Q: What is the target?

A: It is a eukaryotic acylphosphatase, a small enzyme that hydrolyzes acyl phosphates.

Q: Its sequence is: MPKLVSCDFEVFGKVQGVYFRKYTEKQATVLGLRGWCKNKSTGSVIGKIEGDETRVHQMMDWLKTTGSPKSNIVKAIFSEPKAIQDFSTRNFTIRR

The starting design, a 90-residue minibinder, is: EEHFEGYRIFRLRGREGEERVVLVPRRNARRFIRKIREYRRLRRRRAPRREIERVIRQIYILAYEQPPEDDNDEYEFLISHLERLEREEQ

Here is the predicted structure of the unmutated complex.
Amino acid sequence: MPKLVSCDFEVFGKVQGVYFRKYTEKQATVLGLRGWCKNKSTGSVIGKIEGDETRVHQMMDWLKTTGSPKSNIVKAIFSEPKAIQDFSTRNFTIRR
Amino acid sequence: EEHFEGYRIFRLRGREGEERVVLVPRRNARRFIRKIREYRRLRRRRAPRREIERVIRQIYILAYEQPPEDDNDEYEFLISHLERLEREEQ
């Protein structure tokens, strides 16, 4: 049985106005992950990813090193992935 | 701090007083400020809507170096900020 985990994130840099949230949604969907992301008033993007442990780590790497084409990622902070029994969300969404 | 060299930090306020940090490429920062002043002049002179919208898009592009799309938080916030500036002049 694959291990499901949940991880919170915050990504700093030029990550607003560069389609970062759109690319995050797309990447999470491709990896079969659920969760959400939103712009924070301080300029970062925050969110949550849930899914297969391996795929969550792949997403963490993407958030840290890749992002959207025009983004300039300075750093990403992640909570310790925690095992979950069920998803808290139905899909990956962008929140306002 | 040094990881953001190349950007000027603007702390802007929207119509409801909400604050957002906007990172504008340093090369565009003077034009960004000047274009906001142009927006204010056009509003005072009651310029055609088409000209107002063109200037708003230009302000956005100076900050983000790409055109805005519909459902774009950053564009909506920019409009909110500019509307606040307009009210302050009345």

Where does the binder sit?

A: It covers the target's strand and loop from G13 to Y19, along with neighboring V74, the helix residues R21 and K22, the stretch from N39 to T42, and R96. All structures and binding changes discussed here are computed, with none measured in a lab. Each variant adds one binder mutation to the incumbent, the best design so far, and is compared with it.

Q: Would the R87E variant be a stronger or a weaker candidate for binding the target?

A: Neither; it is predicted to be about equivalent, so the starting design stays. This position in the binder's third helix makes no lasting target contact as arginine or glutamate, which probably explains why reversing the charge matters so little.

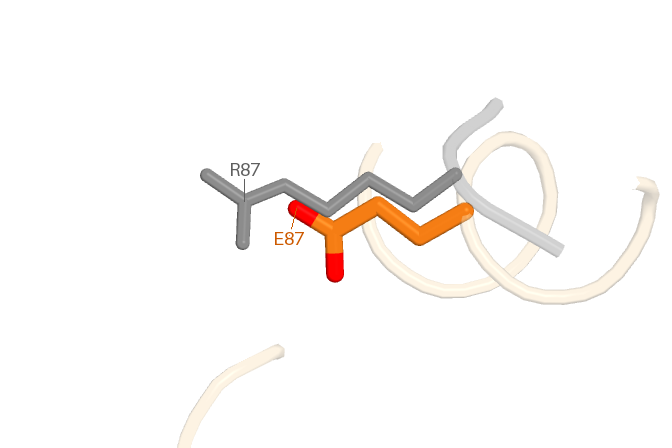
R87E is shown with the old side chain in gray and the new one in orange; target residues, blue in close-ups, are too distant to appear here. The close-ups each come from a single predicted structure, whose polar contacts are dashed; the description keeps to bonds found in a majority of the models.

Q: Is Y7E likely to hurt the interaction?

A: Yes, the prediction is that it hurts. Y7, on the binder's first strand, rests against target K14, and with glutamate the binder has no reliable placement. A possible charge pair with the lysine seems a poor substitute for the ring's broad surface.

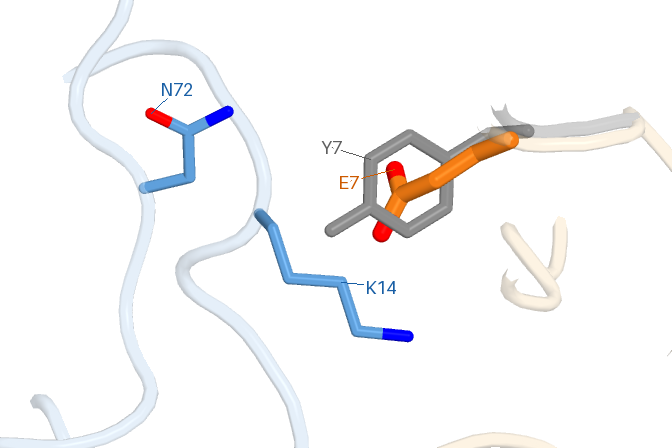
Y7E is shown with target K14 and N72.

Q: True or false: E74N makes the design a weaker binder.

A: True, it is predicted to be weaker. E74, in the third helix, lies against target Q16 and G17, hydrogen-bonds to the G17 backbone and N39, and forms a salt bridge with R21. Asparagine leaves the binding mode uncertain. Being shorter and neutral, it probably cannot sustain that network.

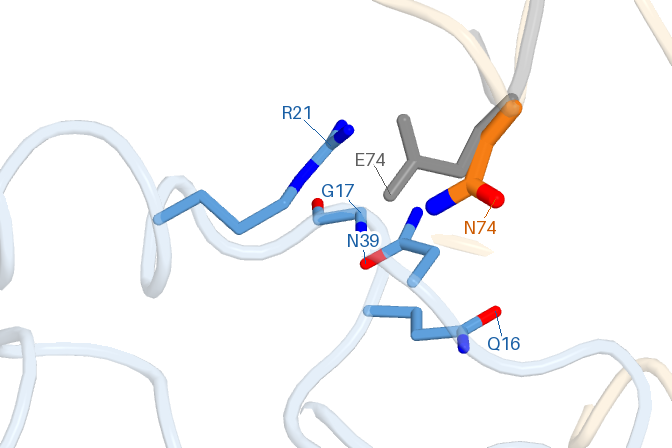
E74N is laid onto the earlier design's pose, beside target Q16, G17, R21 and N39.

Q: Does F4Y strengthen binding?

A: Yes, it strengthens predicted binding, and this variant becomes the incumbent. In this loop near the binder's N-terminus, either ring lies against target G13 and V74. Tyrosine keeps the aromatic surface and adds a hydroxyl, but no new contact appears to explain the gain.

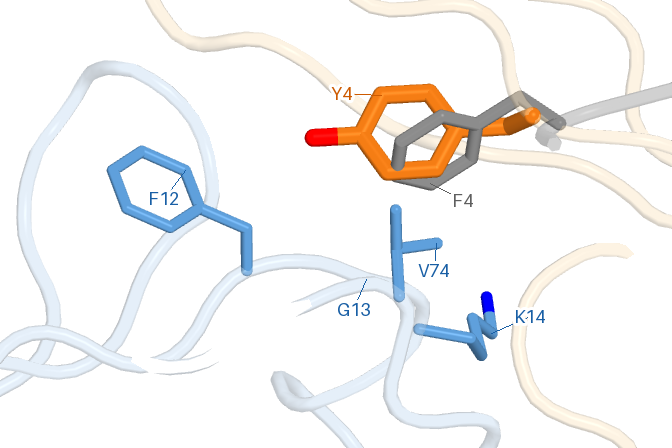
F4Y is shown with target F12, G13, K14 and V74.

Q: Would D73L make a stronger or a weaker candidate?

A: Far weaker, by the prediction. D73, in the third helix, forms a salt bridge with target R21 and leans on R96. With leucine, no dependable complex emerges, plausibly because a hydrocarbon side chain gives those two arginines no charge to pair with.

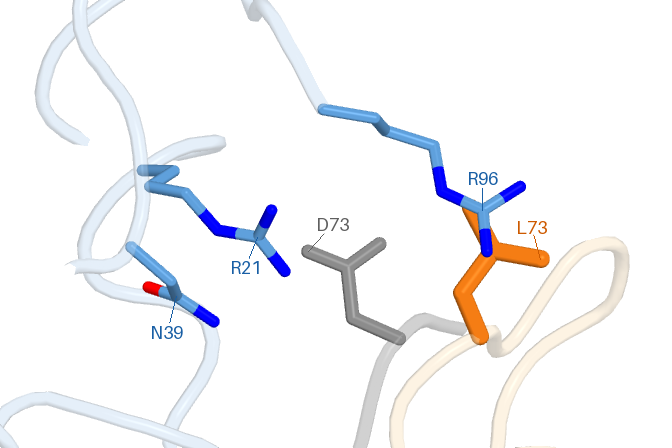
D73L is overlaid on the earlier design's pose, near target R21, N39 and R96.

Q: Should Q66R be expected to hurt the interaction?

A: Yes, it is expected to hurt badly. The binder's loop residue Q66 hydrogen-bonds to the backbone of target G17 and sits against Y19. The arginine variant cannot be placed with confidence. Its long, positive side chain may fit poorly so near target K70.

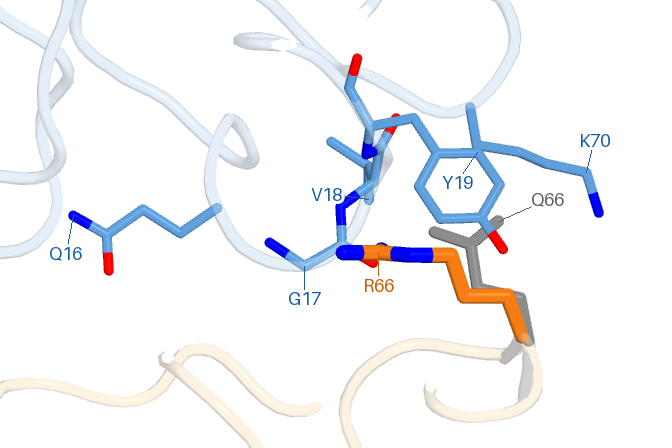
Q66R is laid onto the earlier design's pose, with target Q16, G17, V18, Y19 and K70.

Q: True or false: D73E weakens binding.

A: False, predicted binding becomes far stronger, and the incumbent now carries F4Y and D73E. Like aspartate, glutamate pairs with target R21 and rests on R96, while binder E74 stops packing against target Q16. The extra methylene may let the charge meet the arginines at a better angle, though the contacts alone do not explain so large a gain.

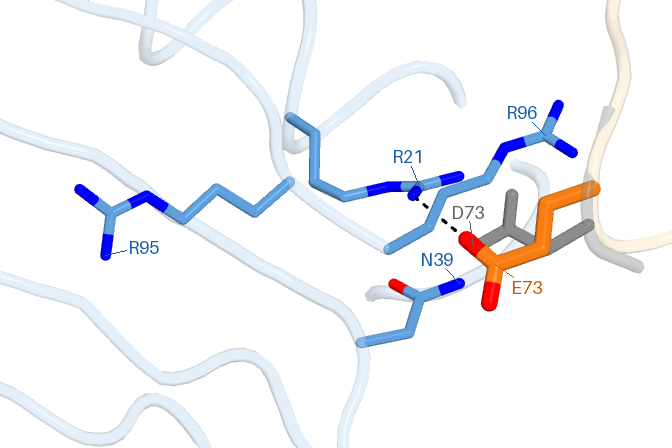
D73E is shown with target R21, N39, R95 and R96.

Q: Does E73Y strengthen binding?

A: No, modelled binding gets much weaker. Tyrosine replaces the glutamate that engages target R21 and R96, and the binder's placement becomes uncertain. Together with the leucine result, this suggests that the position needs a negative charge, for which bulk is no substitute.

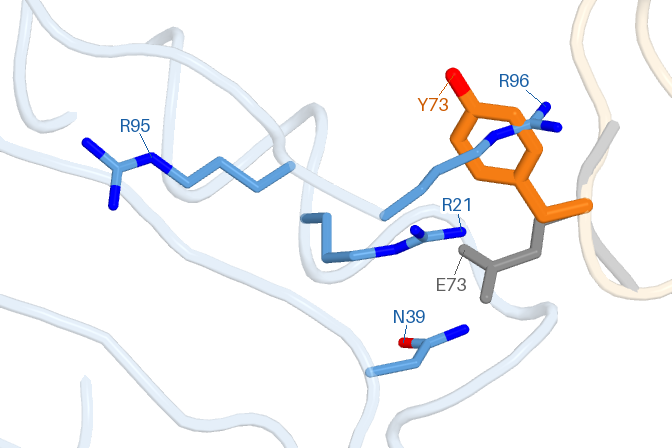
E73Y is overlaid on the earlier design's pose, beside target R21, N39, R95 and R96.

Q: Would the L23F variant be a stronger or a weaker binder?

A: Much weaker, the prediction suggests. L23, on the second strand, makes a backbone hydrogen bond to target K14 and also nestles against it. Phenylalanine yields no trustworthy bound arrangement. Both side chains are hydrophobic, so the ring's size or shape is the likelier problem.

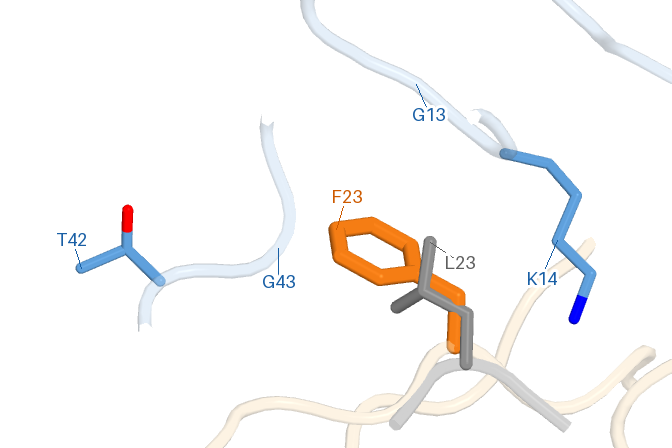
L23F is shown with target G13, K14, T42 and G43.

Q: Is E69I likely to harm the interaction?

A: No, the predicted interaction stays about the same, and the incumbent keeps E69. This loop glutamate lies against target Y19, hydrogen-bonds to it and forms a salt bridge with K22. Isoleucine retains only the packing against Y19. Either the polar contacts add little, or the more hydrophobic contact makes up for them.

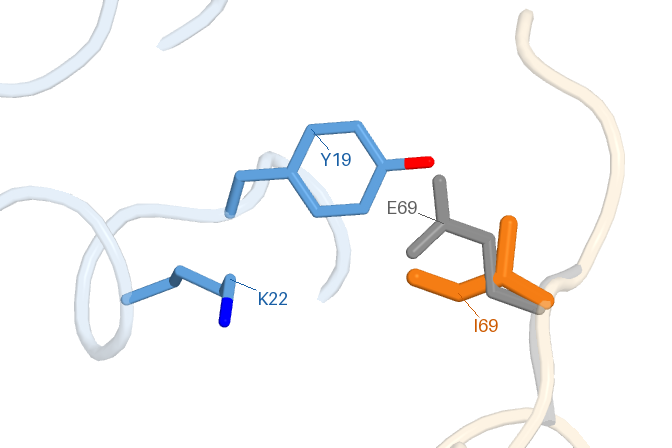
E69I is shown with target Y19 and K22.

Q: True or false: Y4E makes the design a weaker binder.

A: True, it is predicted to be far weaker. Where tyrosine covers target G13 and V74, glutamate only grazes them, and binder E69 also loses its salt bridge to target K22. A charged side chain is probably a poor match for this nonpolar patch.

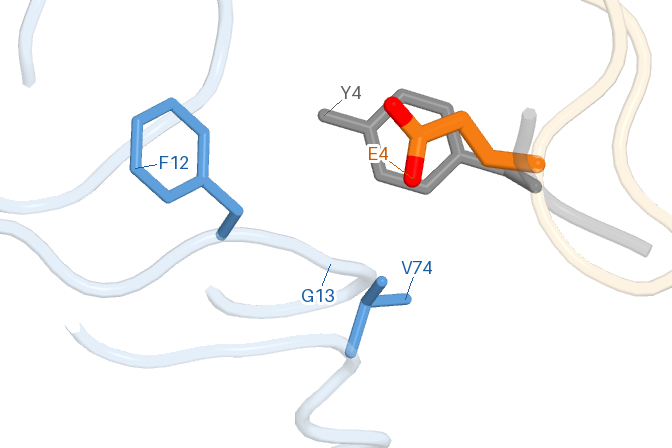
Y4E is shown with target F12, G13 and V74.

Q: Does N72E in the binder strengthen binding?

A: No, computed binding gets far weaker. This loop asparagine only brushes target R96, yet with glutamate the complex is no longer reliably placed. So faint a contact does not explain the loss. Another acid among the binder's D71, E73 and E74 might disturb the turn into the third helix.

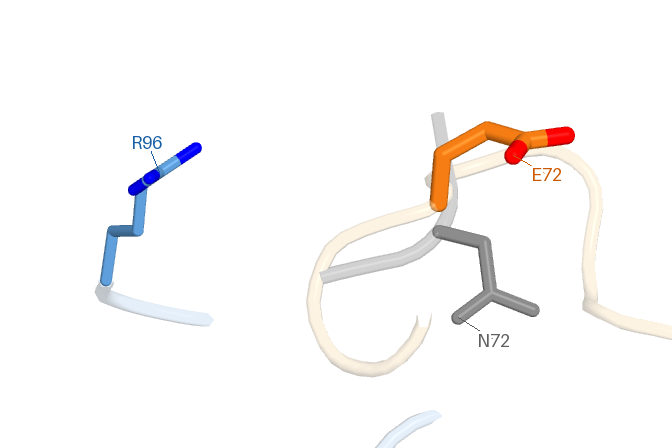
Binder mutation N72E is shown with target R96.

Q: Would V21E give a stronger or a weaker candidate?

A: A far weaker one, as modelled. V21, on the second strand, makes a backbone-to-backbone hydrogen bond with target S41 and touches T42, and glutamate keeps both contacts. Elsewhere, binder L23 stops packing against target K14 and binder E69 loses its hydrogen bond to target Y19, although binder E74 regains contact with target Q16. Replacing the strand-favoring valine may shift how the whole binder sits.

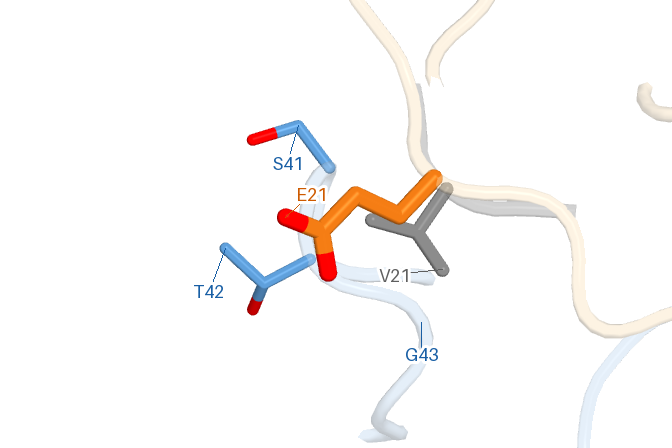
V21E is shown with target S41, T42 and G43.

Q: Is Y4Q likely to hurt the interaction?

A: Yes, it is predicted to hurt. Tyrosine's packing against target G13 and V74 disappears, and glutamine finds no stable contact of its own. Binder E69 also loses its hydrogen bond to target Y19. Since a neutral replacement falls short too, the ring itself appears to matter.

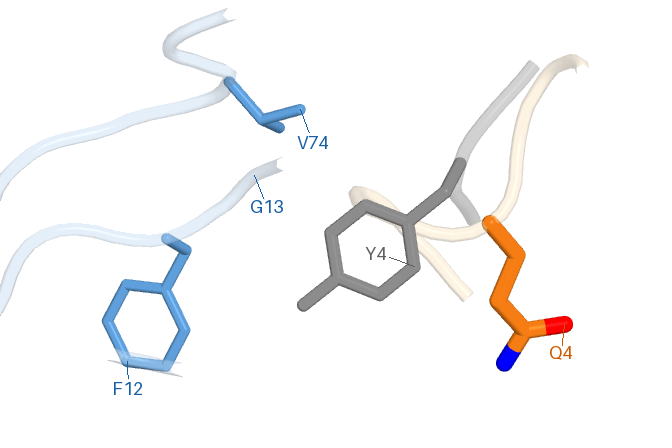
Y4Q is shown with target F12, G13 and V74.

Q: True or false: L23Y weakens binding.

A: True, predicted binding becomes much weaker. Leucine's packing and backbone hydrogen bond with target K14 give way to an uncertain binding mode. As with phenylalanine, the likely reading is that an aromatic ring does not fit this space.

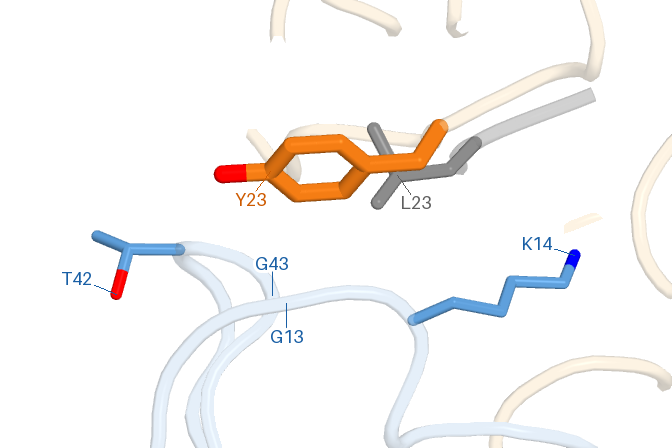
L23Y is shown with target G13, K14, T42 and G43.

Q: Does D71G strengthen binding?

A: No, binding is expected to get weaker. In the incumbent, the loop residue D71 holds target R96 through a salt bridge and a backbone hydrogen bond. Glycine scarcely reaches that arginine, and renewed contact between binder E74 and target Q16 does not compensate. Losing the charge and loosening the loop could both contribute.

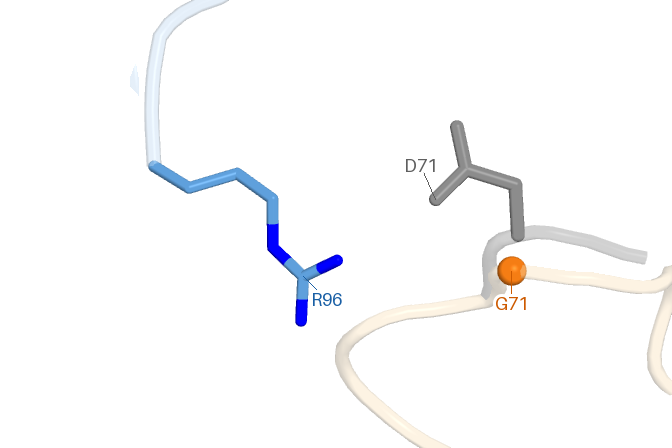
D71G is shown with target R96.

Q: Would the R20L variant be a stronger or a weaker candidate?

A: Far weaker, according to the prediction. R20, on the binder's second strand, leans against target S41, and the leucine variant has no convincing docked position. That modest contact does not account for the size of the loss.

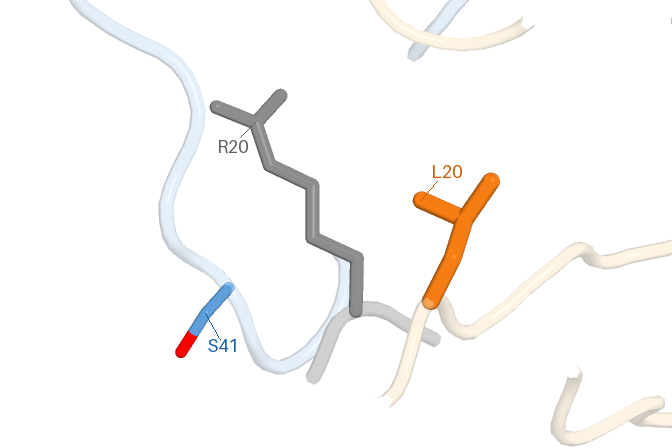
R20L is laid onto the earlier design's pose, next to target S41.

Q: Is Q66V likely to hurt the interaction?

A: No, it is predicted to help greatly, and Q66V joins F4Y and D73E in the incumbent. Valine gives up glutamine's hydrogen bond to the target G17 backbone, but stays against Y19 and adds packing against K70. Binder Y60 now hydrogen-bonds to that backbone instead. Binder P67 gains a backbone hydrogen bond to target Y19 as binder E69 loses its own hydrogen bond there, and binder E74 again meets target Q16. A compact, branched side chain may help the loop and its neighbors settle against the target.

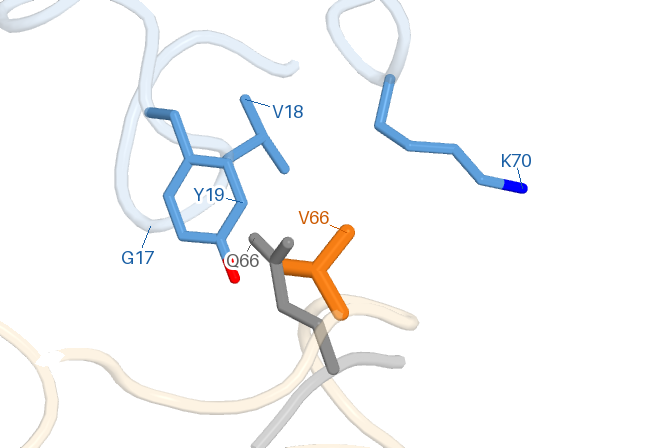
Q66V is shown with target G17, V18, Y19 and K70.

Q: True or false: V66E makes the design a weaker binder.

A: True, it is computed to be far weaker, so valine stays. Glutamate still touches target K70 and even forms a salt bridge with it, but no longer rests on Y19. The hydrogen bonds from binder Y60 to target G17 and from binder P67 to target Y19 also vanish. The new charge pair apparently cannot repay the lost fit.

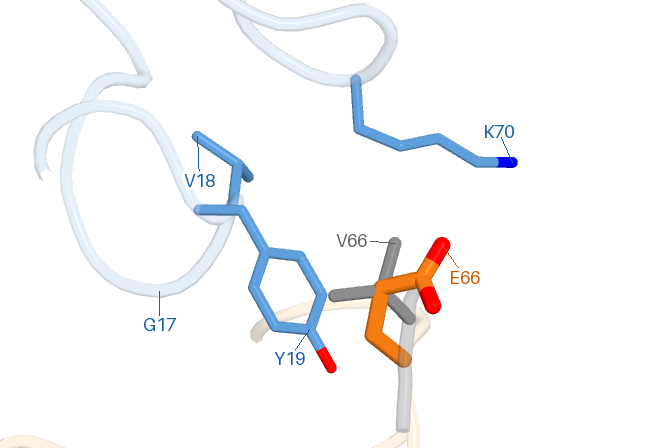
V66E is shown with target G17, V18, Y19 and K70.

Q: Which design is best overall?

A: The one carrying F4Y, Q66V and D73E. It is predicted to bind far better than the starting design, and its interface is modelled with confidence. Its sequence is: EEHYEGYRIFRLRGREGEERVVLVPRRNARRFIRKIREYRRLRRRRAPRREIERVIRQIYILAYEVPPEDDNEEYEFLISHLERLEREEQ

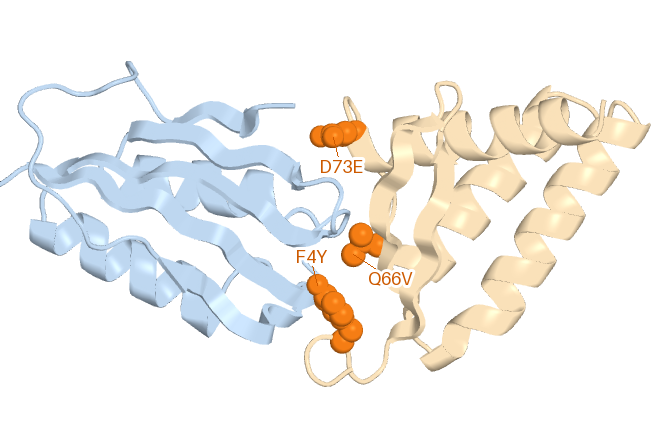
The final complex is shown with the target in pale blue, the binder in pale orange and the side chains that differ from the start as orange spheres.

Q: What does this target want from a binder?

A: The predictions favor well-placed acids facing the target's R21 and R96. Binder E73 and E74 pair with the former, while binder D71 and E76 pair with the latter, though E76 is untested by mutation. At binder position 73, glutamate does far better than aspartate, and leucine and tyrosine do badly. Removing the acid at 71 or 74 is also disfavored.

Elsewhere, they favor side chains shaped to the target's surface. Binder position 4 suits an aromatic ring near target G13 and V74, with tyrosine ahead of phenylalanine. Target K14 is best met by binder Y7 and L23, and target S41 and T42 by binder R20 and V21. At binder position 66, a compact valine against target Y19 and K70 outdoes glutamine, arginine and glutamate. Binder positions 69 and 87 each tolerate the one replacement tried.

The predictions argue against aromatic rings at binder position 23, and against adding acids simply because the site is rich in lysine and arginine. Glutamate at binder position 4, 7, 21, 66 or 72 weakens predicted binding, even where it makes a new salt bridge.